# Mutating a nanobody against a Naegleria translocase subunit

The target is a mitochondrial import inner membrane translocase subunit from Naegleria, or possibly one domain of it. The site spans two helical stretches and the loop between them, mixing exposed hydrophobic side chains with charged ones. The binder is a 126-residue nanobody, numbered sequentially along its chain rather than by an antibody scheme.

Target sequence: MSQQEQMIQRQKAVEKNLEMTFRFDMIDVCFEKCMKGYFKAVELSGSDKECLLNCAKNYTQSFDIATEILTQRYKKELTGSAAK

Starting nanobody: QVQLQESGGGLVAAGGSLRLSCAASGNNSIIYEMGWYRQAPGKERELVASITISGKTNYADSVKGRFTISRDNAKNTVYLAMASLKPEDTAVYYCAADAFSLSPSSSSDYSVDTYWGQGTQVTVSS

Backbone model:
Amino acid sequence: MSQQEQMIQRQKAVEKNLEMTFRFDMIDVCFEKCMKGYFKAVELSGSDKECLLNCAKNYTQSFDIATEILTQRYKKELTGSAAK
Amino acid sequence: QVQLQESGGGLVAAGGSLRLSCAASGNNSIIYEMGWYRQAPGKERELVASITISGKTNYADSVKGRFTISRDNAKNTVYLAMASLKPEDTAVYYCAADAFSLSPSSSSDYSVDTYWGQGTQVTVSS
């Protein structure tokens, strides 16, 4: 395996790890929000499922919005102001 | 989808020990919490113990100090070590898991549900 192929494999592994970290963090946040501070029962009610799914949707949307804002800010800092 | 396979039940004398195992299988799912419920004849199913992926545990008061739940995240397997068993512990023990699964049609759509095993009989003779 070439050095370039090794670098591509490492980058893909990093991206996969970041994706898994995002999903774990979202699930952890949503369980804390929708369930009492710790889980007293494994079985989920219909209202538990609704809360968890709404939380996952909102968390993902918020992450996408924040990412877009930070990306535009970074591009602006790199390209947008010779006066600064 | 998540499938659960229980093992380790059986007949044991009072004061004895058993270890239950439950292996979870399934692709595209994050199994956040796993646990054990039990149901004795004529009684309602009750939570025995649960453990989250980060290791947070919860126990029914009736089993604290006698039962220990543990989890191997690499194998997606939960264990229930039962010690100092009493006839009152006689029940069918069910493995349960809460999982978030990605929709096959979208990588950003989730479903969430509780999955159950078939149950394993534990009988404690007096």
């Amino acid at each position: 395996m070439s050095q370039q192929e090794q670098m591509i494999q490492r980058q893909k592994a990093v991206e996969k790890n970041l994706e898994m970290t995002f999903r774990f963090d979202m699930i952890d946040v949503c369980f804390e929000k929708c369930m009492k501070g710790y889980f007293k029962a494994v079985e989920l009610s219909g209202s538990d499922k609704e809360c968890l799914l709404n939380c996952a949707k909102n968390y993902t949307q918020s992450f996408d919005i924040a990412t877009e804002i930070l990306t535009q800010r970074y591009k602006k800092e790199l390209t947008g102001s010779a006066a600064k | 989808q998540v499938q659960l396979q229980e093992s380790g039940g059986g007949l044991v004398a009072a004061g004895g020990s058993l270890r239950l195992s439950c292996a979870a299988s399934g692709n595209n799912s994050i199994i956040y919490e796993m646990g054990w419920y039990r149901q004795a004849p004529g009684k309602e199913r009750e939570l025995v113990a649960s453990i989250t992926i980060s290791g947070k545990t919860n126990y029914a008061d009736s089993v604290k100090g006698r039962f220990t739940i543990s989890r191997d995240n690499a194998k997606n397997t939960v264990y229930l070590a039962m010690a100092s068993l009493k006839p009152e512990d006689t029940a069918v023990y069910y493995c349960a898991a809460d999982a978030f699964s990605l929709s096959p049609s979208s990588s950003s759509d989730y479903s969430v549900d509780t999955y159950w095993g078939q149950g394993t009989q534990v009988t404690v003779s007096s």

All structures and effects on binding described here were computed by structure prediction, not measured.

In the starting model, the nanobody's CDR1 lay along the first helix, around target Ile27. CDR3 reached both helices, from target Arg23 to Leu53, while the framework and parts of all three CDRs met the loop from target Tyr38 to Leu44. Each trial was compared with the parent sequence, meaning the best design up to that point.

## Trial 1: Glu33→Tyr + Ser107→Arg

This pair was predicted to improve binding greatly. In CDR1, Glu33 had held a carboxylate against the target's hydrophobic Phe39 and Val42, whereas the tyrosine packed against Phe31, Met35 and Phe39, plausibly a better match for a ring. In CDR3, Ser107 had only grazed target Arg23. The arginine reached Phe22 and Phe63 and formed salt bridges with Glu19 and Asp64. Either mutation could have driven the gain, and both entered the parent sequence.

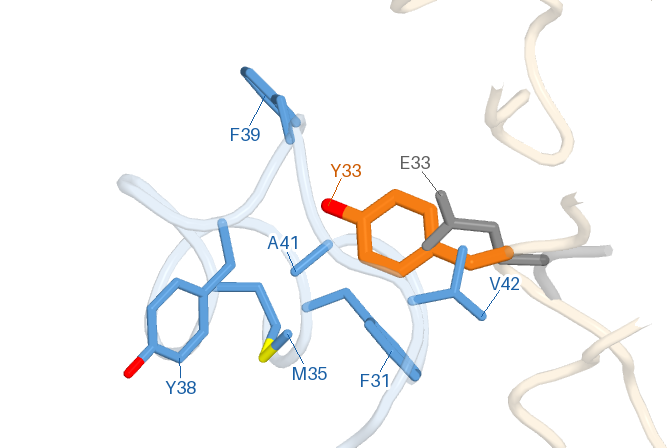
Glu33→Tyr near target Phe31, Met35, Phe39 and Val42, with the old side chain gray, the new one orange and target residues blue. In every panel, a dashed line is a polar contact in that particular model; the text counts only contacts that most of the models share.

## Trial 2: Leu102→Phe

A phenylalanine at this CDR3 position was predicted to improve binding. Leucine had touched only target Arg23, and the ring added Met26 and Ile27. As a lone mutation it earned the credit, probably by covering more of the helix's nonpolar surface. It was carried forward.

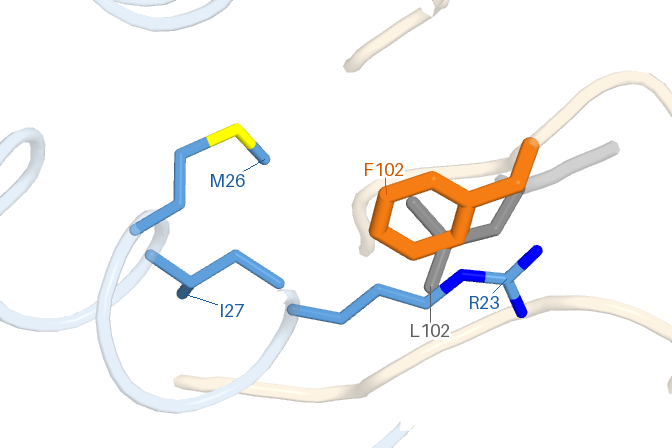
Leu102→Phe with target Arg23, Met26 and Ile27.

## Trial 3: Asp98→Ile + Arg107→Leu + Thr114→Met

Predicted binding improved with these three CDR3 mutations. Asp98 had sat among target Phe31, Val42 and Leu44, an unpromising place for a charge, and isoleucine packed against Phe31, Phe39 and Leu44. Met114 gave up threonine's hydrogen bond to the target backbone but spread across Phe39, Val42, Glu43 and Leu44. Leu107 traded arginine's salt bridges for packing against target Glu19, Phe22 and Arg23, with a backbone hydrogen bond to Thr60.

The pose also shifted, and framework Tyr37 moved its hydrogen bonding from the backbone of target Val42 and Glu43 to that of Ala41. Better hydrophobic matching is a reasonable explanation, though the individual contributions were not separable. All three mutations were kept.

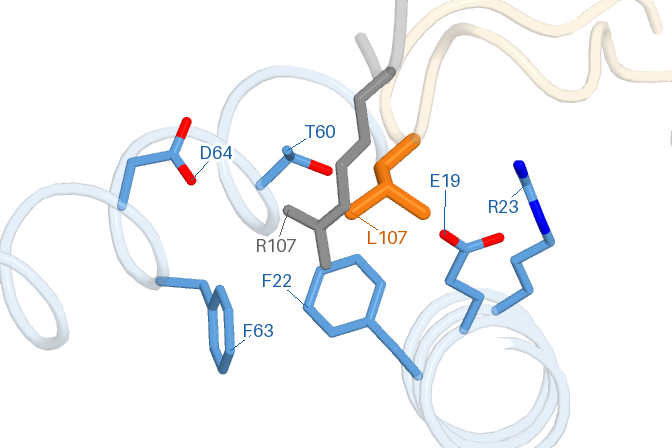
Arg107→Leu with target Glu19, Phe22, Arg23, Thr60 and Asp64.

## Trial 4: Tyr32→Thr + Ser50→Arg + Ile98→Leu

The combination was predicted to impair binding severely. Thr32 still touched target Ile27 and Phe31 but lost the hydrogen bond to Asp28. Leu98 no longer reached target Phe39, and Arg50 in CDR2 brought a charge against that ring. Binder Tyr33 and Tyr37 both lost hydrogen bonds to the loop backbone, suggesting a disturbed fit around the loop. The mutations were discarded.

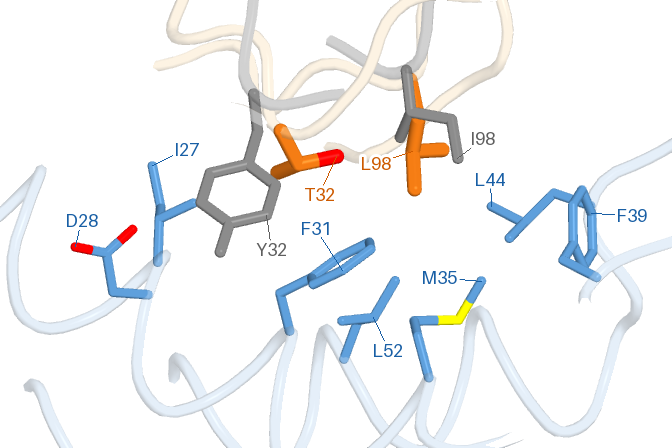
Ile98→Leu and Tyr32→Thr with target Ile27, Asp28, Phe31, Phe39 and Leu44.

## Trial 5: Tyr110→Phe

Removing this CDR3 hydroxyl left predicted binding essentially unchanged. Tyrosine had hydrogen-bonded to target Arg23 and packed against Met26 and Ala56, while phenylalanine lay against Leu52, Leu53 and Ala56. The new packing may have offset the lost bond. The parent sequence retained tyrosine.

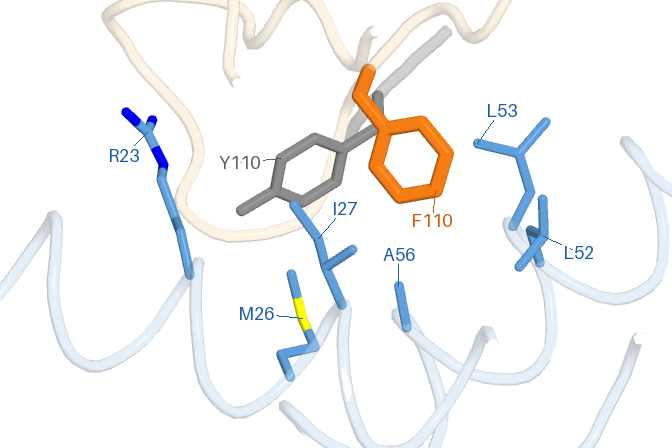
Tyr110→Phe with target Arg23, Met26, Leu52, Leu53 and Ala56.

## Trial 6: Ser54→Trp + Ser106→Phe + Asp109→Trp

These three aromatics were predicted to impair binding. Trp54 preserved a hydrogen bond to target Asp28 and added Phe24, and Phe106 kept the backbone bond to Arg23. Where Asp109 had made little contact, tryptophan met target Met26, Ile27, Cys30, Leu52 and Ala56. However, binder Leu107 lost Arg23 and its bond to Thr60, and binder Phe102 left Met20. The bulk may have displaced CDR3 from a better arrangement, and none of it was kept.

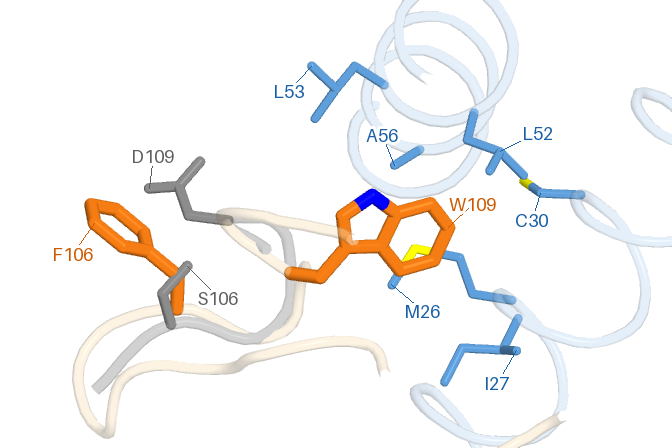
Asp109→Trp and Ser106→Phe, with the old binder laid onto the new pose, near target Met26, Ile27, Cys30, Leu52 and Ala56.

## Trial 7: Phe102→Leu + Leu107→Pro

Binding was predicted to weaken with this pair. In the parent sequence Phe102 now lay on target Met20 and Arg23, and leucine kept only Arg23. Proline, which restricts the backbone and lacks an amide hydrogen, held none of Leu107's contacts. The backbone bonds from binder Ser103 and Ser106 to target Arg23 also vanished, suggesting that this stretch of CDR3 had loosened. Both mutations were dropped.

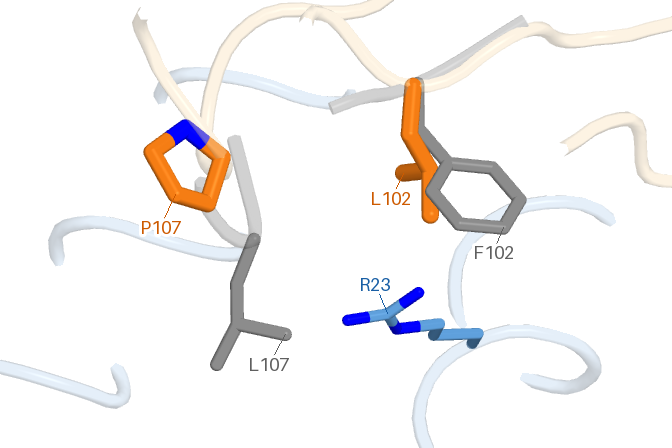
Leu107→Pro and Phe102→Leu near target Arg23, with the old binder laid onto the new pose.

## Trial 8: Ile30→Val + Tyr33→Gln + Met114→Asn

A large loss of predicted binding followed, and the parent sequence stood. The shorter Val30 no longer reached target Met20 or Arg23. Gln33 left target Phe31 and Phe39 for Ala41 and Val42, and Asn114 exchanged most of methionine's packing for hydrogen bonds to the backbone of Val42 and Leu44. The pose shifted, and the new polar contacts apparently could not make up for the lost hydrophobic cover.

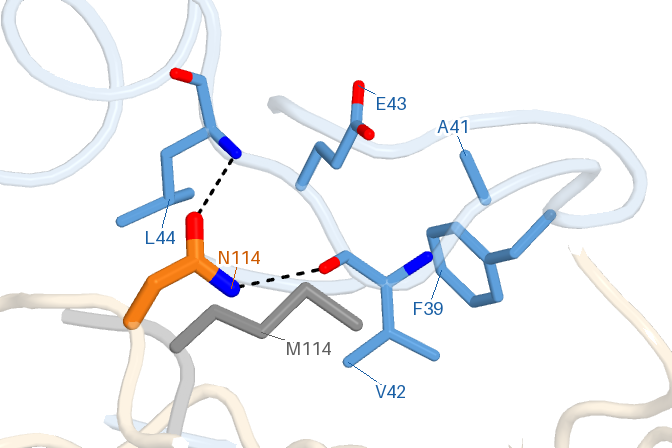
Met114→Asn with target Phe39, Ala41, Val42, Glu43 and Leu44.

## Trial 9: Ser54→Arg + Leu107→Glu

The two charged residues were predicted to impair binding. Arg54 replaced a hydrogen bond to target Asp28 with salt bridges to Asp25 and Asp28. Glu107, however, found no stable contact, perhaps repelled by target Glu19 and Asp64. As with proline there, binder Ser103 and Ser106 lost their bonds to target Arg23. Neither mutation was adopted, although any benefit of Arg54 could have been masked.

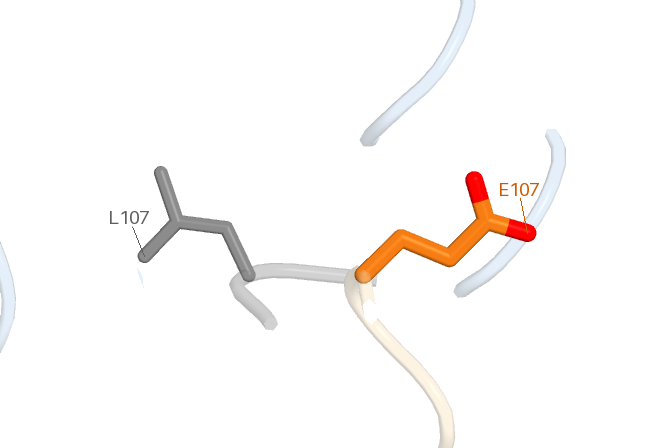
Leu107→Glu, with the old binder laid onto the new pose and no target residue close enough to draw.

## Trial 10: Tyr32→Arg + Leu107→Tyr

This pair, too, was predicted to impair binding and was set aside. Arg32 kept tyrosine's packing partners and formed a salt bridge with target Asp28. Tyr107 retained target Glu19, Phe22 and the bond to Thr60, though not Arg23. These contacts do little to explain the result, but small losses appeared elsewhere, including binder Tyr33's bond to the backbone of target Phe39.

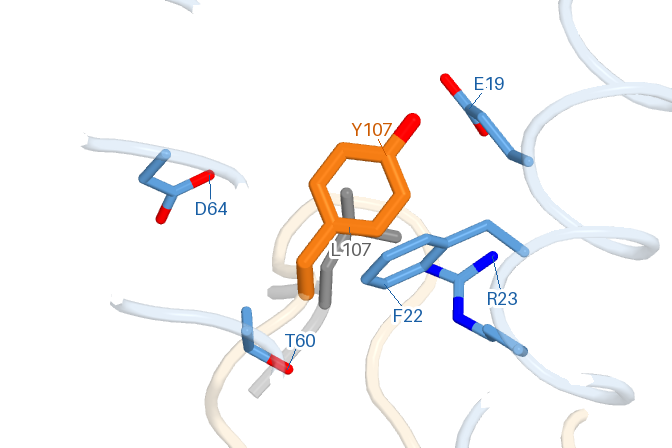
Leu107→Tyr with target Glu19, Phe22, Arg23, Thr60 and Asp64.

## Trial 11: Ile98→Arg + Phe102→Leu + Met114→Asp

Predicted binding fell sharply, and the mutations were rejected. The nanobody could not be placed reliably, so there were no new contacts to interpret. Ile98 and Met114 had both packed against target Phe39 and Leu44, and burying charges there would probably be costly. The leucine also undid the gain-associated ring from trial 2.

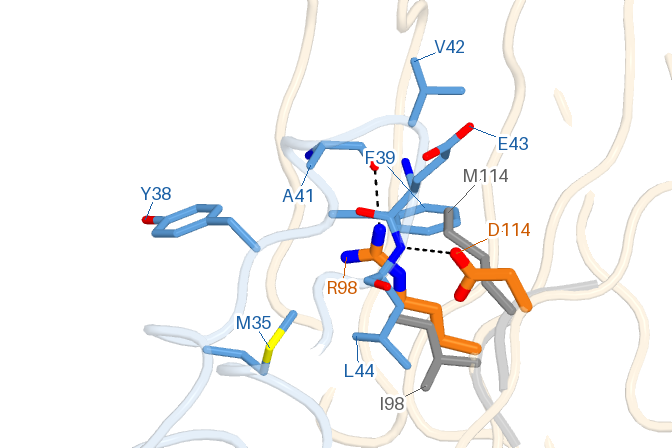
Ile98→Arg and Met114→Asp with target Met35, Phe39, Val42, Glu43 and Leu44.

## Trial 12: Tyr32→Gly + Ser111→Ala

Trimming these side chains was predicted to impair binding. Gly32 lost the hydrogen bond to target Asp28 and scarcely met Ile27 or Phe31, while binder position 111 only brushed target Leu53 in either form. Glycine was the likelier cause, through lost packing or a more flexible CDR1, but it was not tested alone. The parent sequence was retained.

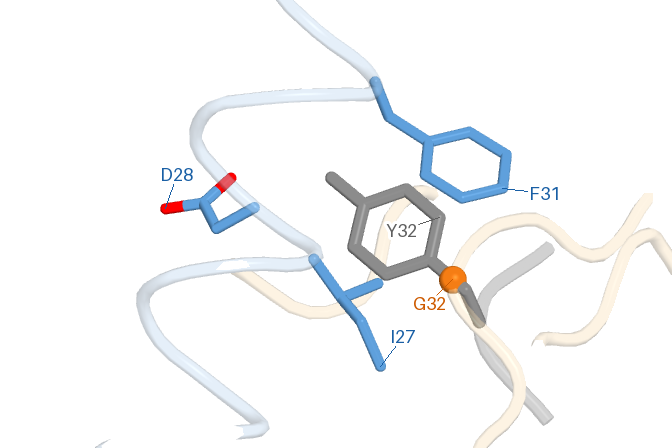
Tyr32→Gly with target Ile27, Asp28 and Phe31.

## Trial 13: Tyr32→Val

Valine made no appreciable difference to predicted binding and was not adopted. It still packed against target Ile27 and Phe31, while binder positions 32 and 54 both lost their hydrogen bonds to Asp28. Those bonds therefore seemed dispensable, although new CDR2 contacts may have compensated. Threonine and arginine had also kept this packing, so the losses in their trials may have come from their polarity or from the accompanying mutations.

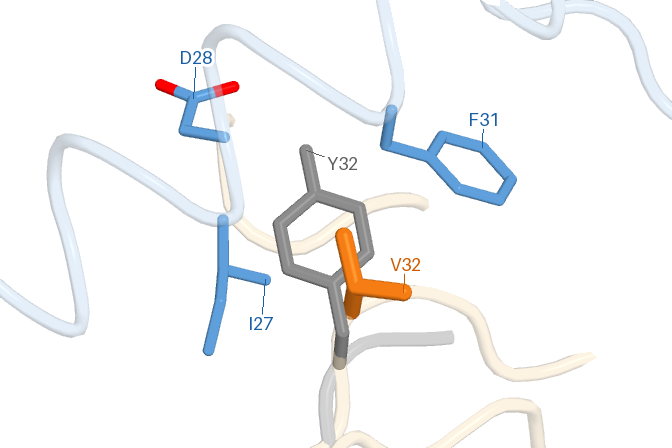
Tyr32→Val with target Ile27, Asp28 and Phe31.

## Trial 14: Tyr33→Val + Ile53→Leu + Met114→Arg

Together these were predicted to impair binding markedly, and none was kept. Leu53 in the binder packed against target Phe24 as isoleucine had. Val33 and Arg114, in contrast, each touched only target Val42, giving up Phe39 and their other partners. Framework Tyr37 also lost its hold on target Ala41. The pattern resembled trial 8 and again suggested that positions 33 and 114 helped seat the target loop.

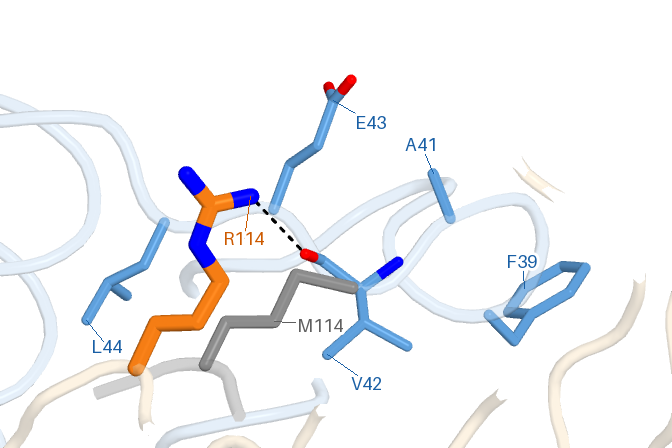
Met114→Arg with target Phe39, Ala41, Val42, Glu43 and Leu44.

## Trial 15: Asn58→Ile + Pro104→Ile

The two isoleucines were predicted to weaken binding substantially and were discarded. Ile58 packed against target Tyr38 just as asparagine had, and position 104 went from marginal contact to no consistent contact. Such local changes hardly account for the loss. Proline may have shaped CDR3, and distant contacts did disappear, including binder Ile30 with target Met20 and binder Tyr33 with target Phe31.

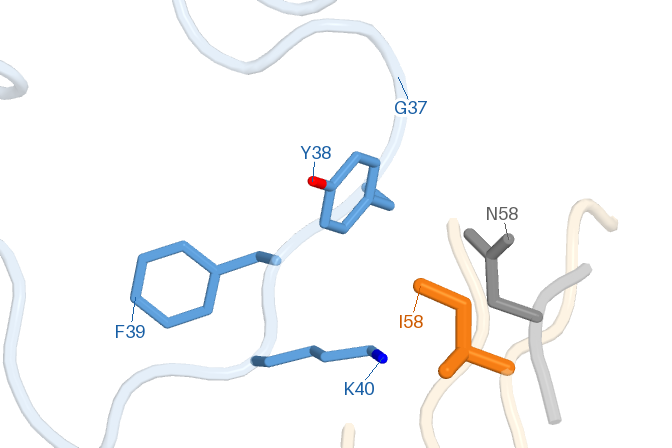
Asn58→Ile with target Gly37, Tyr38, Phe39 and Lys40.

## Trial 16: Ile30→Tyr + Asn58→Arg + Phe102→Ile

Here the prediction was for much weaker binding, leaving the parent sequence in place. Arg58 stayed on target Tyr38 and gained a bond to the Gly37 backbone, but Tyr30 and Ile102 both lost Met20. Binder Ser103 and Ser106 also released target Arg23. A poorer fit at this end of the helix was a plausible cause, though Asn58 had now been replaced in two large losses.

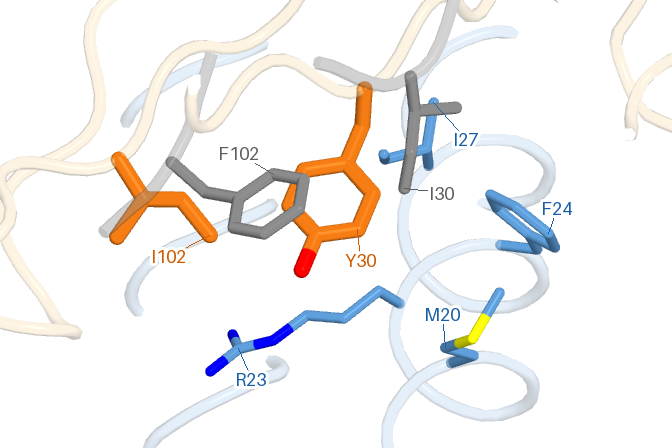
Ile30→Tyr and Phe102→Ile with target Met20, Arg23, Phe24 and Ile27.

## Trial 17: Tyr33→Leu + Ile98→Pro + Phe102→Leu

This set was predicted to impair binding heavily and was not carried forward. Leu33 lost target Phe31 and the bond to the Phe39 backbone, Pro98 lost Phe39, and Leu102 lost Met20. All the replacements were nonpolar, which suggests that shape and reach mattered as well as hydrophobicity.

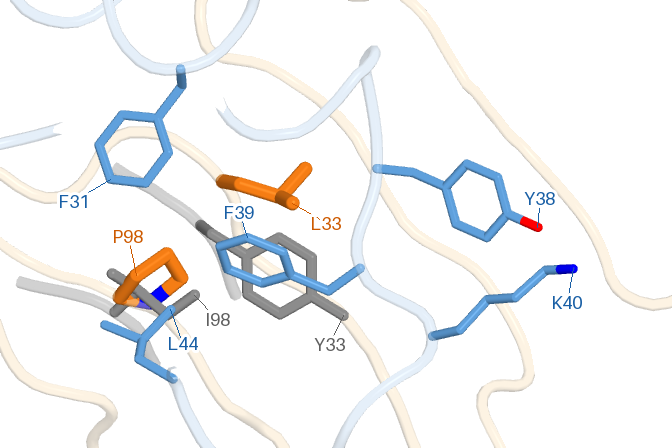
Ile98→Pro and Tyr33→Leu with target Phe31, Tyr38, Phe39 and Leu44.

## Trial 18: Ser106→Thr

Predicted binding stayed about the same. Both residues hydrogen-bonded to target Arg23 through their own backbone, so the extra methyl group probably had little to do. Serine was retained.

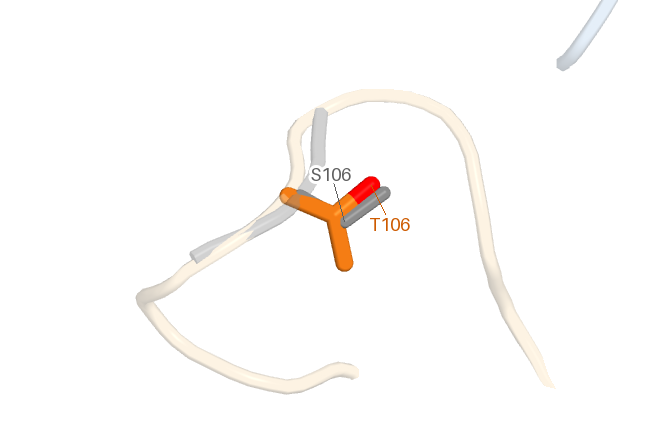
Ser106→Thr, with no target residue close enough to draw.

## The resulting design

The best design was the one from trial 3, carrying Glu33→Tyr + Asp98→Ile + Leu102→Phe + Ser107→Leu + Thr114→Met relative to the start. It was predicted to bind far better than the starting nanobody, with a confidently modelled interface.

Final nanobody: QVQLQESGGGLVAAGGSLRLSCAASGNNSIIYYMGWYRQAPGKERELVASITISGKTNYADSVKGRFTISRDNAKNTVYLAMASLKPEDTAVYYCAAIAFSFSPSSLSDYSVDMYWGQGTQVTVSS

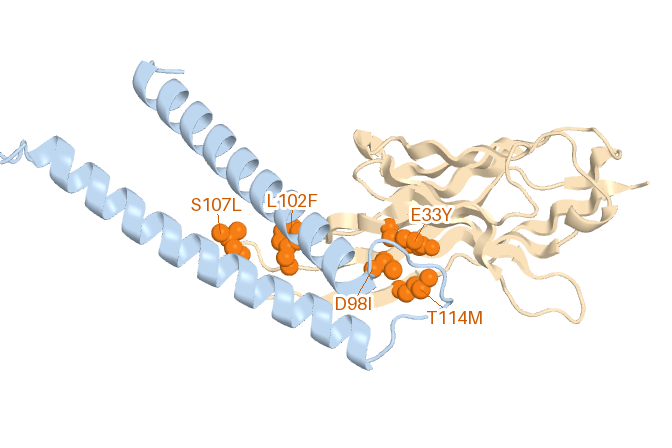
The whole final complex, with the target pale blue, the binder pale orange and the side chains that differ from the start as orange spheres.

## What this target wants from a binder

The predictions favored hydrophobic cover of target Phe31, Phe39, Val42 and Leu44, supplied by a tyrosine at binder position 33, an isoleucine at 98 and a methionine at 114. Framework Tyr37 supported these by bonding to the loop backbone. Every set that replaced one of the three fared far worse, especially with charged or polar residues among the substitutes, although none of these positions was tested alone.

Around target Met20 and Arg23, the predictions favored phenylalanine at binder position 102, the only gain traced to a single mutation, beside isoleucine at 30. Leucine or arginine at 107 accompanied gains, whereas proline and glutamate lost contact there. Binder Phe100, Val112 and Asp113 were never varied but tied CDR3 to target Leu52 and Lys49.

There was some latitude, with valine tolerated at binder position 32, threonine at 106 and phenylalanine at 110. The predictions argued against burying charge on the hydrophobic patch, stripping position 32 to glycine, adding several bulky aromatics at once, or replacing Asn58 and Pro104 together. Extra salt bridges and hydrogen bonds did not rescue designs that had lost packing elsewhere.